Q: The target is a bacterial HTH arsR-type domain-containing protein.

Target sequence: MDQPTVIKVTKALADPTRFGILQAIATHGEQCCGDLAKQFPITQATCSQHLKILAEASLVTMRREGQFNYYTFVPGTFESYQQALSESFINTGISTGSSHLS

Starting binder sequence: DEEEEEEELDRLLEMLKRAIEEARDELSPEEIEKIERLMRMAEESAHDLEKRMLLINLLIVRYIRAIVARRERRRRRQ

Structure prediction before any mutation:
């Protein structure tokens, strides 16, 4: 995962509402925007904007069925991001599980 | 602006702590140890917002992946 993509994913994840949305999808599986919006104190328009941010970071993927947009979790993006962050912390001398690496 | 970012990261870390505690029985001891180490590092990095944000995001990723893996195991049991 390149650095611009790391930055995009980082910004997408650093939001309490987007974490809640991801948690809901991870826990319950595929959900539409309307059902997600009911679980949070946000409008459907606001929820759609959060989902767009997550989708643009490839954290979720969307499929359209009729008038509804359904969102599912993209595991590969999380795996790649975790690896990239772990490498970044090692290169800057920040340990994520062991001592400093030169 | 930086005060708003710091407050959002603090809120996010508190949400993560609660989420992980609720899922503790579903996480392996090895994953719990890694999560707790990352949480301590995030708490100790209060003066470096960029580092704190990246550590919190790594916590989010580990938590989400663990929950998805748990859900997939439950789906296969029928």
């Amino acid at each position: 995962m390149d650095q611009p993509t790391v930055i995009k994913v980082t910004k997408a994840l650093a939001d309490p509402t987007r974490f809640g949305i991801l948690q809901a999808i991870a826990t319950h599986g595929e959900q539409c925007c309307g059902d997600l919006a009911k679980q949070f104190p946000i409008t459907q328009a606001t929820c759609s904007q959060h989902l767009k941010i997550l989708a643009e970071a490839s954290l979720v993927t969307m499929r359209r069925e009729g008038q509804f947009n359904y969102y599912t979790f993209v595991p590969g993006t999380f795996e790649s991001y975790q690896q990239a962050l772990s490498e970044s912390f090692i290169n800057t001398g920040i340990s994520t599980g062991s001592s400093h690496l030169s | 602006d930086e005060e708003e970012e710091e407050e959002e990261l603090d809120r996010l870390l508190e949400m993560l702590k609660r989420a992980i505690e609720e899922a503790r029985d579903e996480l392996s001891p090895e994953e719990i140890e890694k999560i707790e180490r990352l949480m301590r590092m995030a708490e100790e990095s209060a003066h470096d917002l960029e580092k704190r944000m990246l550590l919190i995001n790594l916590l989010i990723v580990r938590y989400i992946r663990a929950i998805v893996a748990r859900r997939e195991r439950r789906r296969r049991r029928q």

A: All structures and binding outcomes here are computed by a model, not measured.

Q: What do p.Met15Val and p.Leu16Met do together in the binder's first helix?

A: Predicted affinity decreases sharply. Both positions still touch target Phe19, but the shorter Val15 no longer reaches target Pro16. Farther away, binder Asn57 loses its hydrogen bond to the backbone of target Thr10, and binder Ile64 shifts from target Leu22 toward Phe19 and Gln23. Neither change can be blamed alone.

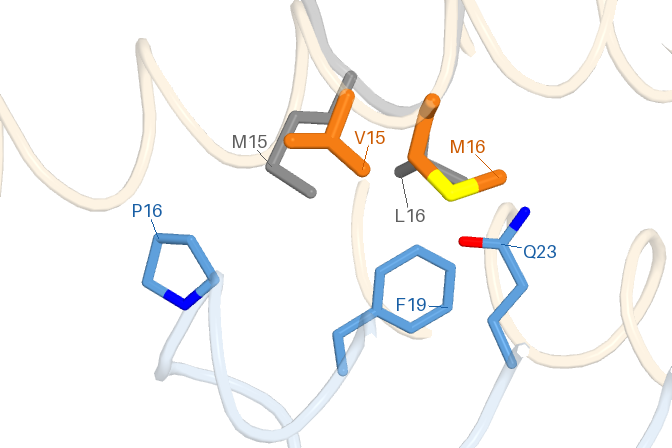
Binder changes p.Met15Val and p.Leu16Met, with old side chains in gray, new ones in orange, and target Pro16, Phe19 and Gln23 in blue. Each close-up shows one of several predicted models, with close polar atoms joined by dashes; the text goes by what most predictions agree on, which may be fewer bonds.

Q: And p.Met15Gln by itself?

A: Predicted binding is weaker than for the starting design. Glutamine keeps methionine's contacts with target Pro16 and Phe19 and even adds a hydrogen bond to the Pro16 backbone. That bond may not repay the cost of drawing a polar amide out of water and against nonpolar rings.

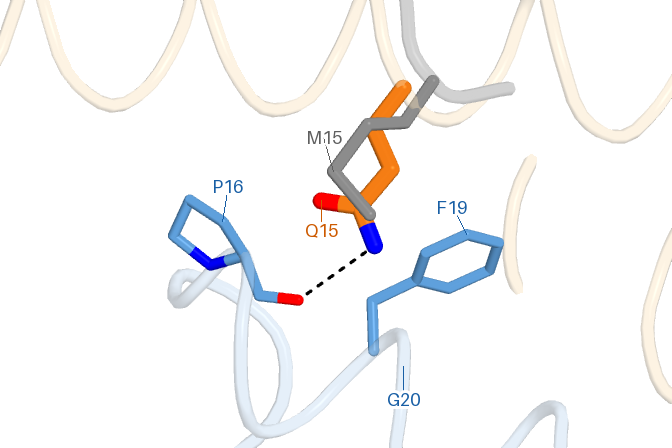
Binder change p.Met15Gln beside target Pro16, Phe19 and Gly20.

Q: How about p.Ala19Ser in the first helix with p.Arg62Ala in the third?

A: This mutant is predicted to diminish binding greatly. Binder Ala19 only grazes target Phe19 and Gln23, whereas serine hydrogen-bonds to Gln23. Shortening binder Arg62 removes its contact with target Gln82. Binder Arg65 gains a salt bridge to target Glu79, but the bond from binder Asn57 to target Thr10 disappears. The new polar interactions apparently fail to cover the losses.

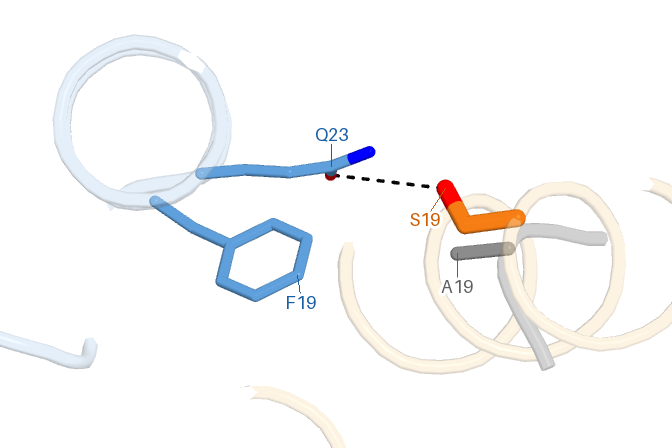
Binder change p.Ala19Ser near target Phe19 and Gln23.

Q: What comes of pairing p.Glu8Val in the first helix with p.Leu54Ala in the third?

A: The pair is expected to hurt badly. Valine removes a negative charge near target Asp15, which in principle relieves repulsion. Binder Ala54 still meets target Phe89, but binder Leu55 loses that ring, and binder Asn57 again loses its bond to target Thr10. Thinner hydrophobic cover around Phe89 is a plausible cause, though the two changes are not separated.

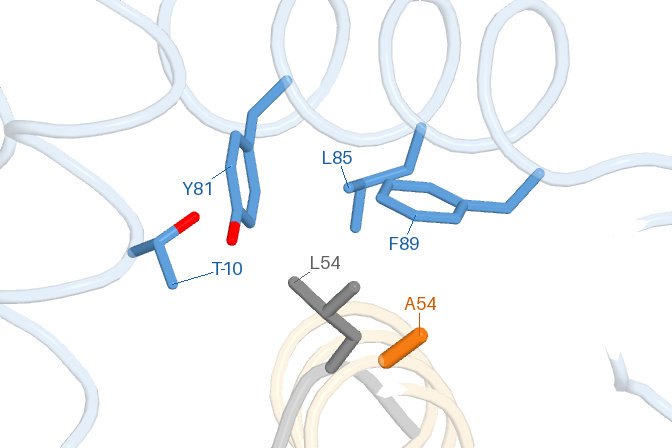
Binder change p.Leu54Ala among target Thr10, Tyr81, Leu85 and Phe89.

Q: What about p.Met41Leu in the second helix and p.Lys51Leu in the third?

A: They are predicted to destabilize the complex, so the starting design remains the current lead. Binder Met41 rests against target Thr96, while leucine there finds no lasting partner. Binder Leu51 touches target Ile94 as the lysine does, and binder Leu58 parts from target Gln82. Either methionine's reach or lysine's charge could matter.

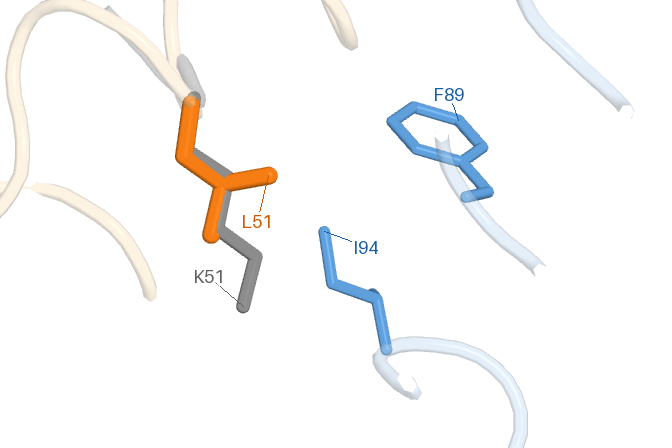
Binder change p.Lys51Leu with target Phe89 and Ile94.

Q: How does p.Leu16Val fare in the first helix?

A: Predicted affinity increases, and this mutant becomes the current lead. Leucine and valine both lie against target Phe19, so the contacts do not explain the gain. A smaller hydrophobic side chain might let the helix settle more comfortably beside the ring, but that is conjecture.

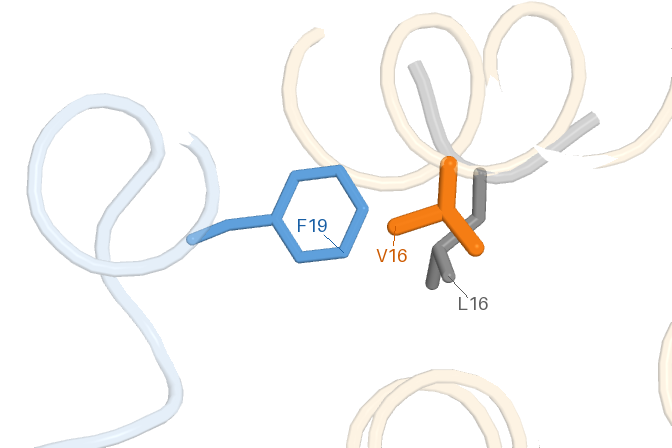
Binder change p.Leu16Val next to target Phe19.

Q: With Val16 carried forward, what does p.Ser45Phe do in a binder loop?

A: Predicted binding is essentially unchanged, and the change is not kept. Neither serine nor phenylalanine holds a contact with the target, although binder Leu54 picks one up with target Thr10. An aromatic ring presumably offers little without a surface to lie on.

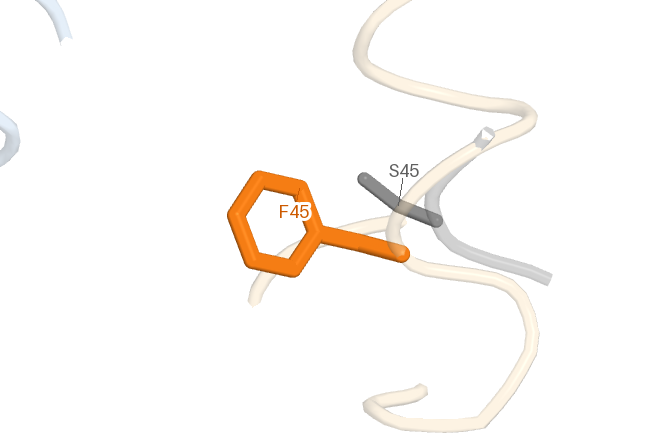
Binder change p.Ser45Phe, with no target residue near enough to draw.

Q: And p.Lys34Arg in the second helix?

A: It is expected to make little difference, so the current lead stands. The swap preserves the positive charge, and neither side chain engages the target consistently.

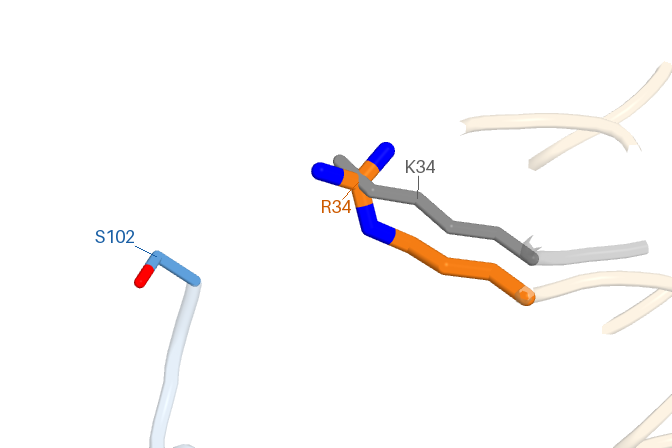
Binder change p.Lys34Arg shown with target Ser102.

Q: What happens with p.Ile67Tyr in the third helix?

A: Predicted binding is far weaker. In the current lead, binder Ile67 sits against target Ala26. The mutant cannot be placed reliably on the target, so its contacts are unknown. Tyrosine may be too bulky where the helix passes so close to a small residue.

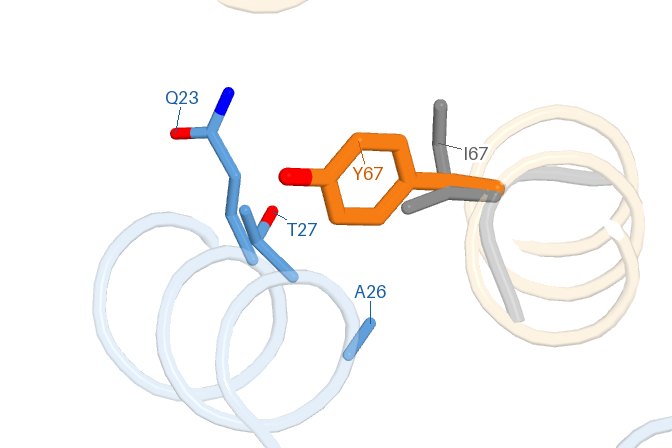
Binder change p.Ile67Tyr, overlaid on the earlier design's pose, with target Gln23, Ala26 and Thr27.

Q: What do p.Ile64Leu and p.Val68Tyr do in that same helix?

A: Together they are predicted to boost binding, and both join Val16 in the current lead. Binder Leu64 keeps target Leu22 and Phe73 while trading Ala26 and Phe78 for Phe19 and Gln23. Binder Tyr68 retains valine's contacts with target Ala26 and Phe73 and extends to Pro75. Binder Arg71 gives up a hydrogen bond to the target Ala26 backbone and leans on Thr27 and His28. Aromatic rings often stack well on proline, and leucine's branching may fit better, but the credit belongs to the pair.

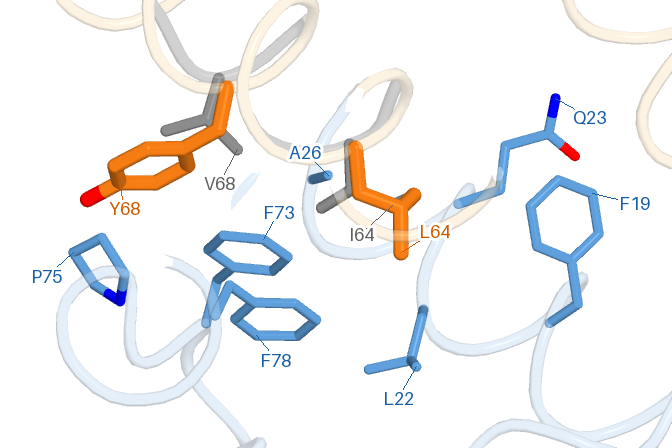
Binder changes p.Ile64Leu and p.Val68Tyr amid target Phe19, Leu22, Gln23, Ala26, Phe73, Pro75 and Phe78.

Q: From there, what does p.Leu64Met do?

A: Predicted affinity decreases, so leucine stays. Methionine keeps all of leucine's partners and also reaches target Phe78, while binder Arg71 slips off target His28. Touching more residues need not mean fitting better: the flexible methionine may cost more to hold in place, or match this hydrophobic patch less closely.

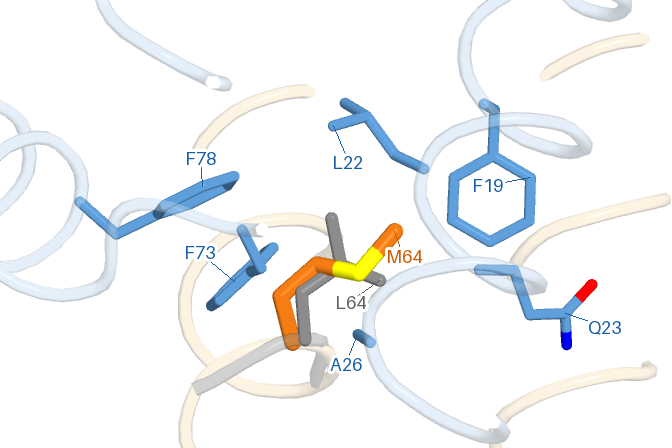
Binder change p.Leu64Met surrounded by target Phe19, Leu22, Gln23, Ala26, Phe73 and Phe78.

Q: What if p.Lys34Arg is combined with p.Glu44Arg, also in the second helix?

A: Predicted affinity holds about level, and neither is adopted. Binder position 34 still has no regular partner. Binder Glu44 only brushes target Leu101 and Ser102, and arginine makes no persistent contact, which probably explains why even a charge reversal is tolerated.

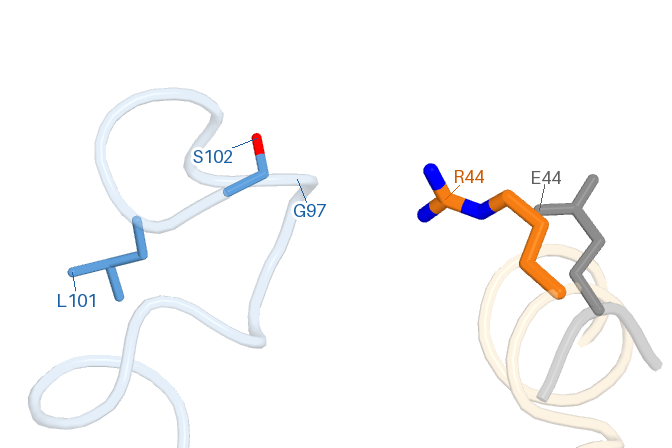
Binder change p.Glu44Arg with target Gly97, Leu101 and Ser102.

Q: How does the mutant with p.Glu8Arg and, in the third helix, p.Val61Ala compare?

A: Its predicted binding roughly matches the current lead, which stays. Binder Arg8 removes the like-charge pairing with target Asp15, hydrogen-bonds to the target Ala14 backbone and touches Pro16. Binder Ala61 keeps target Phe78 but loses valine's reach to Tyr81 and Gln82. A gain may be cancelling a loss, or both effects may be small.

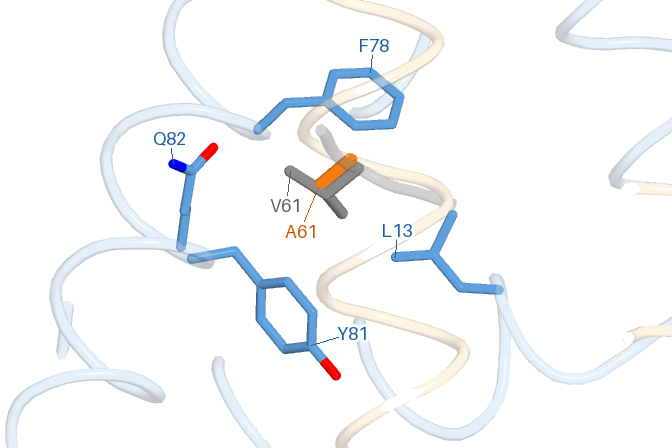
Binder change p.Val61Ala facing target Leu13, Phe78, Tyr81 and Gln82.

Q: And p.Arg65Leu, a turn farther along?

A: It is expected neither to help nor to hurt, and arginine is retained. Leucine keeps the contacts with target Phe78 and Glu79 and adds Pro75, but cannot make arginine's hydrogen bond to Gln82. Binder Tyr68 also loses target Ala26. Nonpolar contact may be standing in for the polar bond.

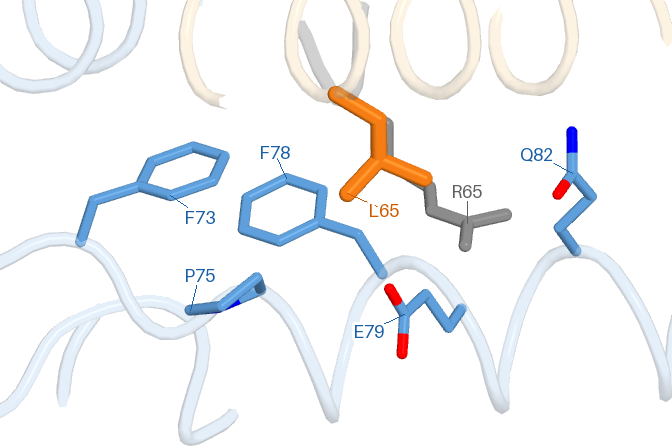
Binder change p.Arg65Leu alongside target Phe73, Pro75, Phe78, Glu79 and Gln82.

Q: What about p.Glu8Asp together with p.Leu55Tyr in the third helix?

A: The predicted stability of the complex is much the same, so neither is carried forward. Binder Asp8 remains negative but no longer sits close to target Asp15 and only skims Pro16, which binder Arg11 now meets. Binder Tyr55 lies against target Phe89 as leucine does, suggesting that either large side chain can cover the ring.

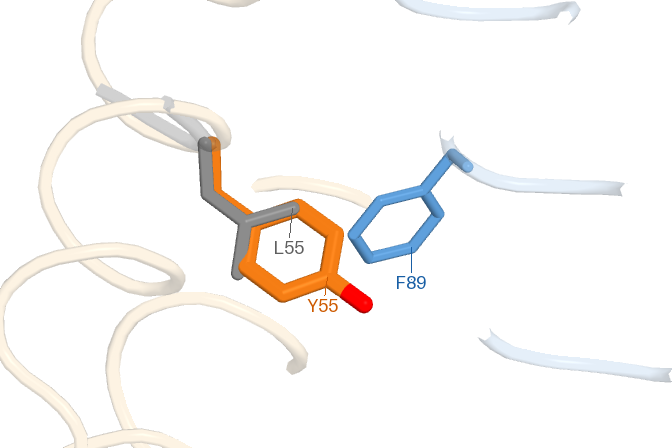
Binder change p.Leu55Tyr beside target Phe89.

Q: What does p.Met53Ile do, near the start of that helix?

A: Predicted affinity hardly moves, and methionine stays. Binder Met53 nestles against target Thr10 and Ala14, while the shorter, branched isoleucine makes only glancing contact with them. Close packing here seems to contribute little.

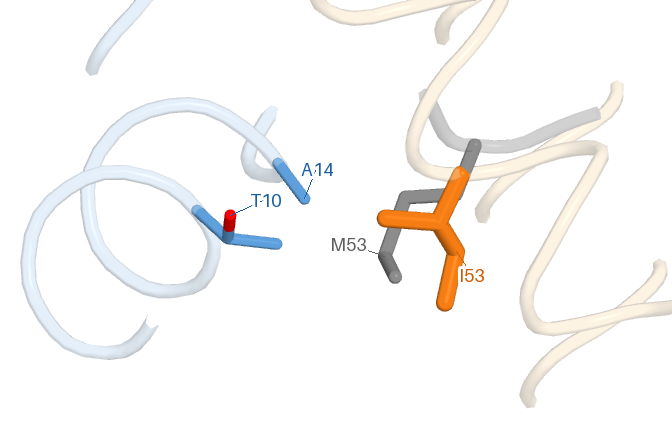
Binder change p.Met53Ile near target Thr10 and Ala14.

Q: Which design comes out best overall?

A: The one carrying p.Leu16Val, p.Ile64Leu and p.Val68Tyr, whose predicted binding is far stronger than that of the starting design.

Final binder sequence: DEEEEEEELDRLLEMVKRAIEEARDELSPEEIEKIERLMRMAEESAHDLEKRMLLINLLIVRYLRAIYARRERRRRRQ

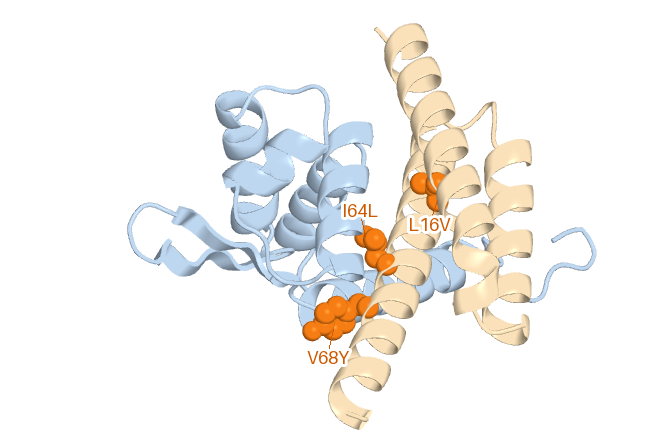
The whole final complex, with the target in pale blue, the binder in pale orange and side chains that differ from the start as orange spheres.

Q: What does this target want from a binder?

A: The predictions favor a largely hydrophobic face on the binder's third helix. Its Leu54, Leu55 and Leu58 cover the region around target Phe89, while Leu64 and Tyr68, favored as a pair, span target Phe19, Leu22, Phe73 and Pro75. Binder Asn57, Tyr63 and Arg71 add hydrogen bonds, and the one from Asn57 to the target Thr10 backbone is missing in several mutants with much weaker predicted binding. On the first helix, the predictions favor nonpolar cover for target Pro16 and Phe19, with methionine at binder position 15 and compact valine at 16.

They disfavor glutamine at binder position 15, methionine at 64 and especially tyrosine at 67. Trimming binder Leu54 or Arg62 to alanine also looks risky, as does placing leucine at 41 and 51, although that evidence comes from paired changes. Binder positions 53 and 65 tolerate the hydrophobic replacements tried, and the changes at 34, 44 and 45, outside the main interface, bring no predicted benefit.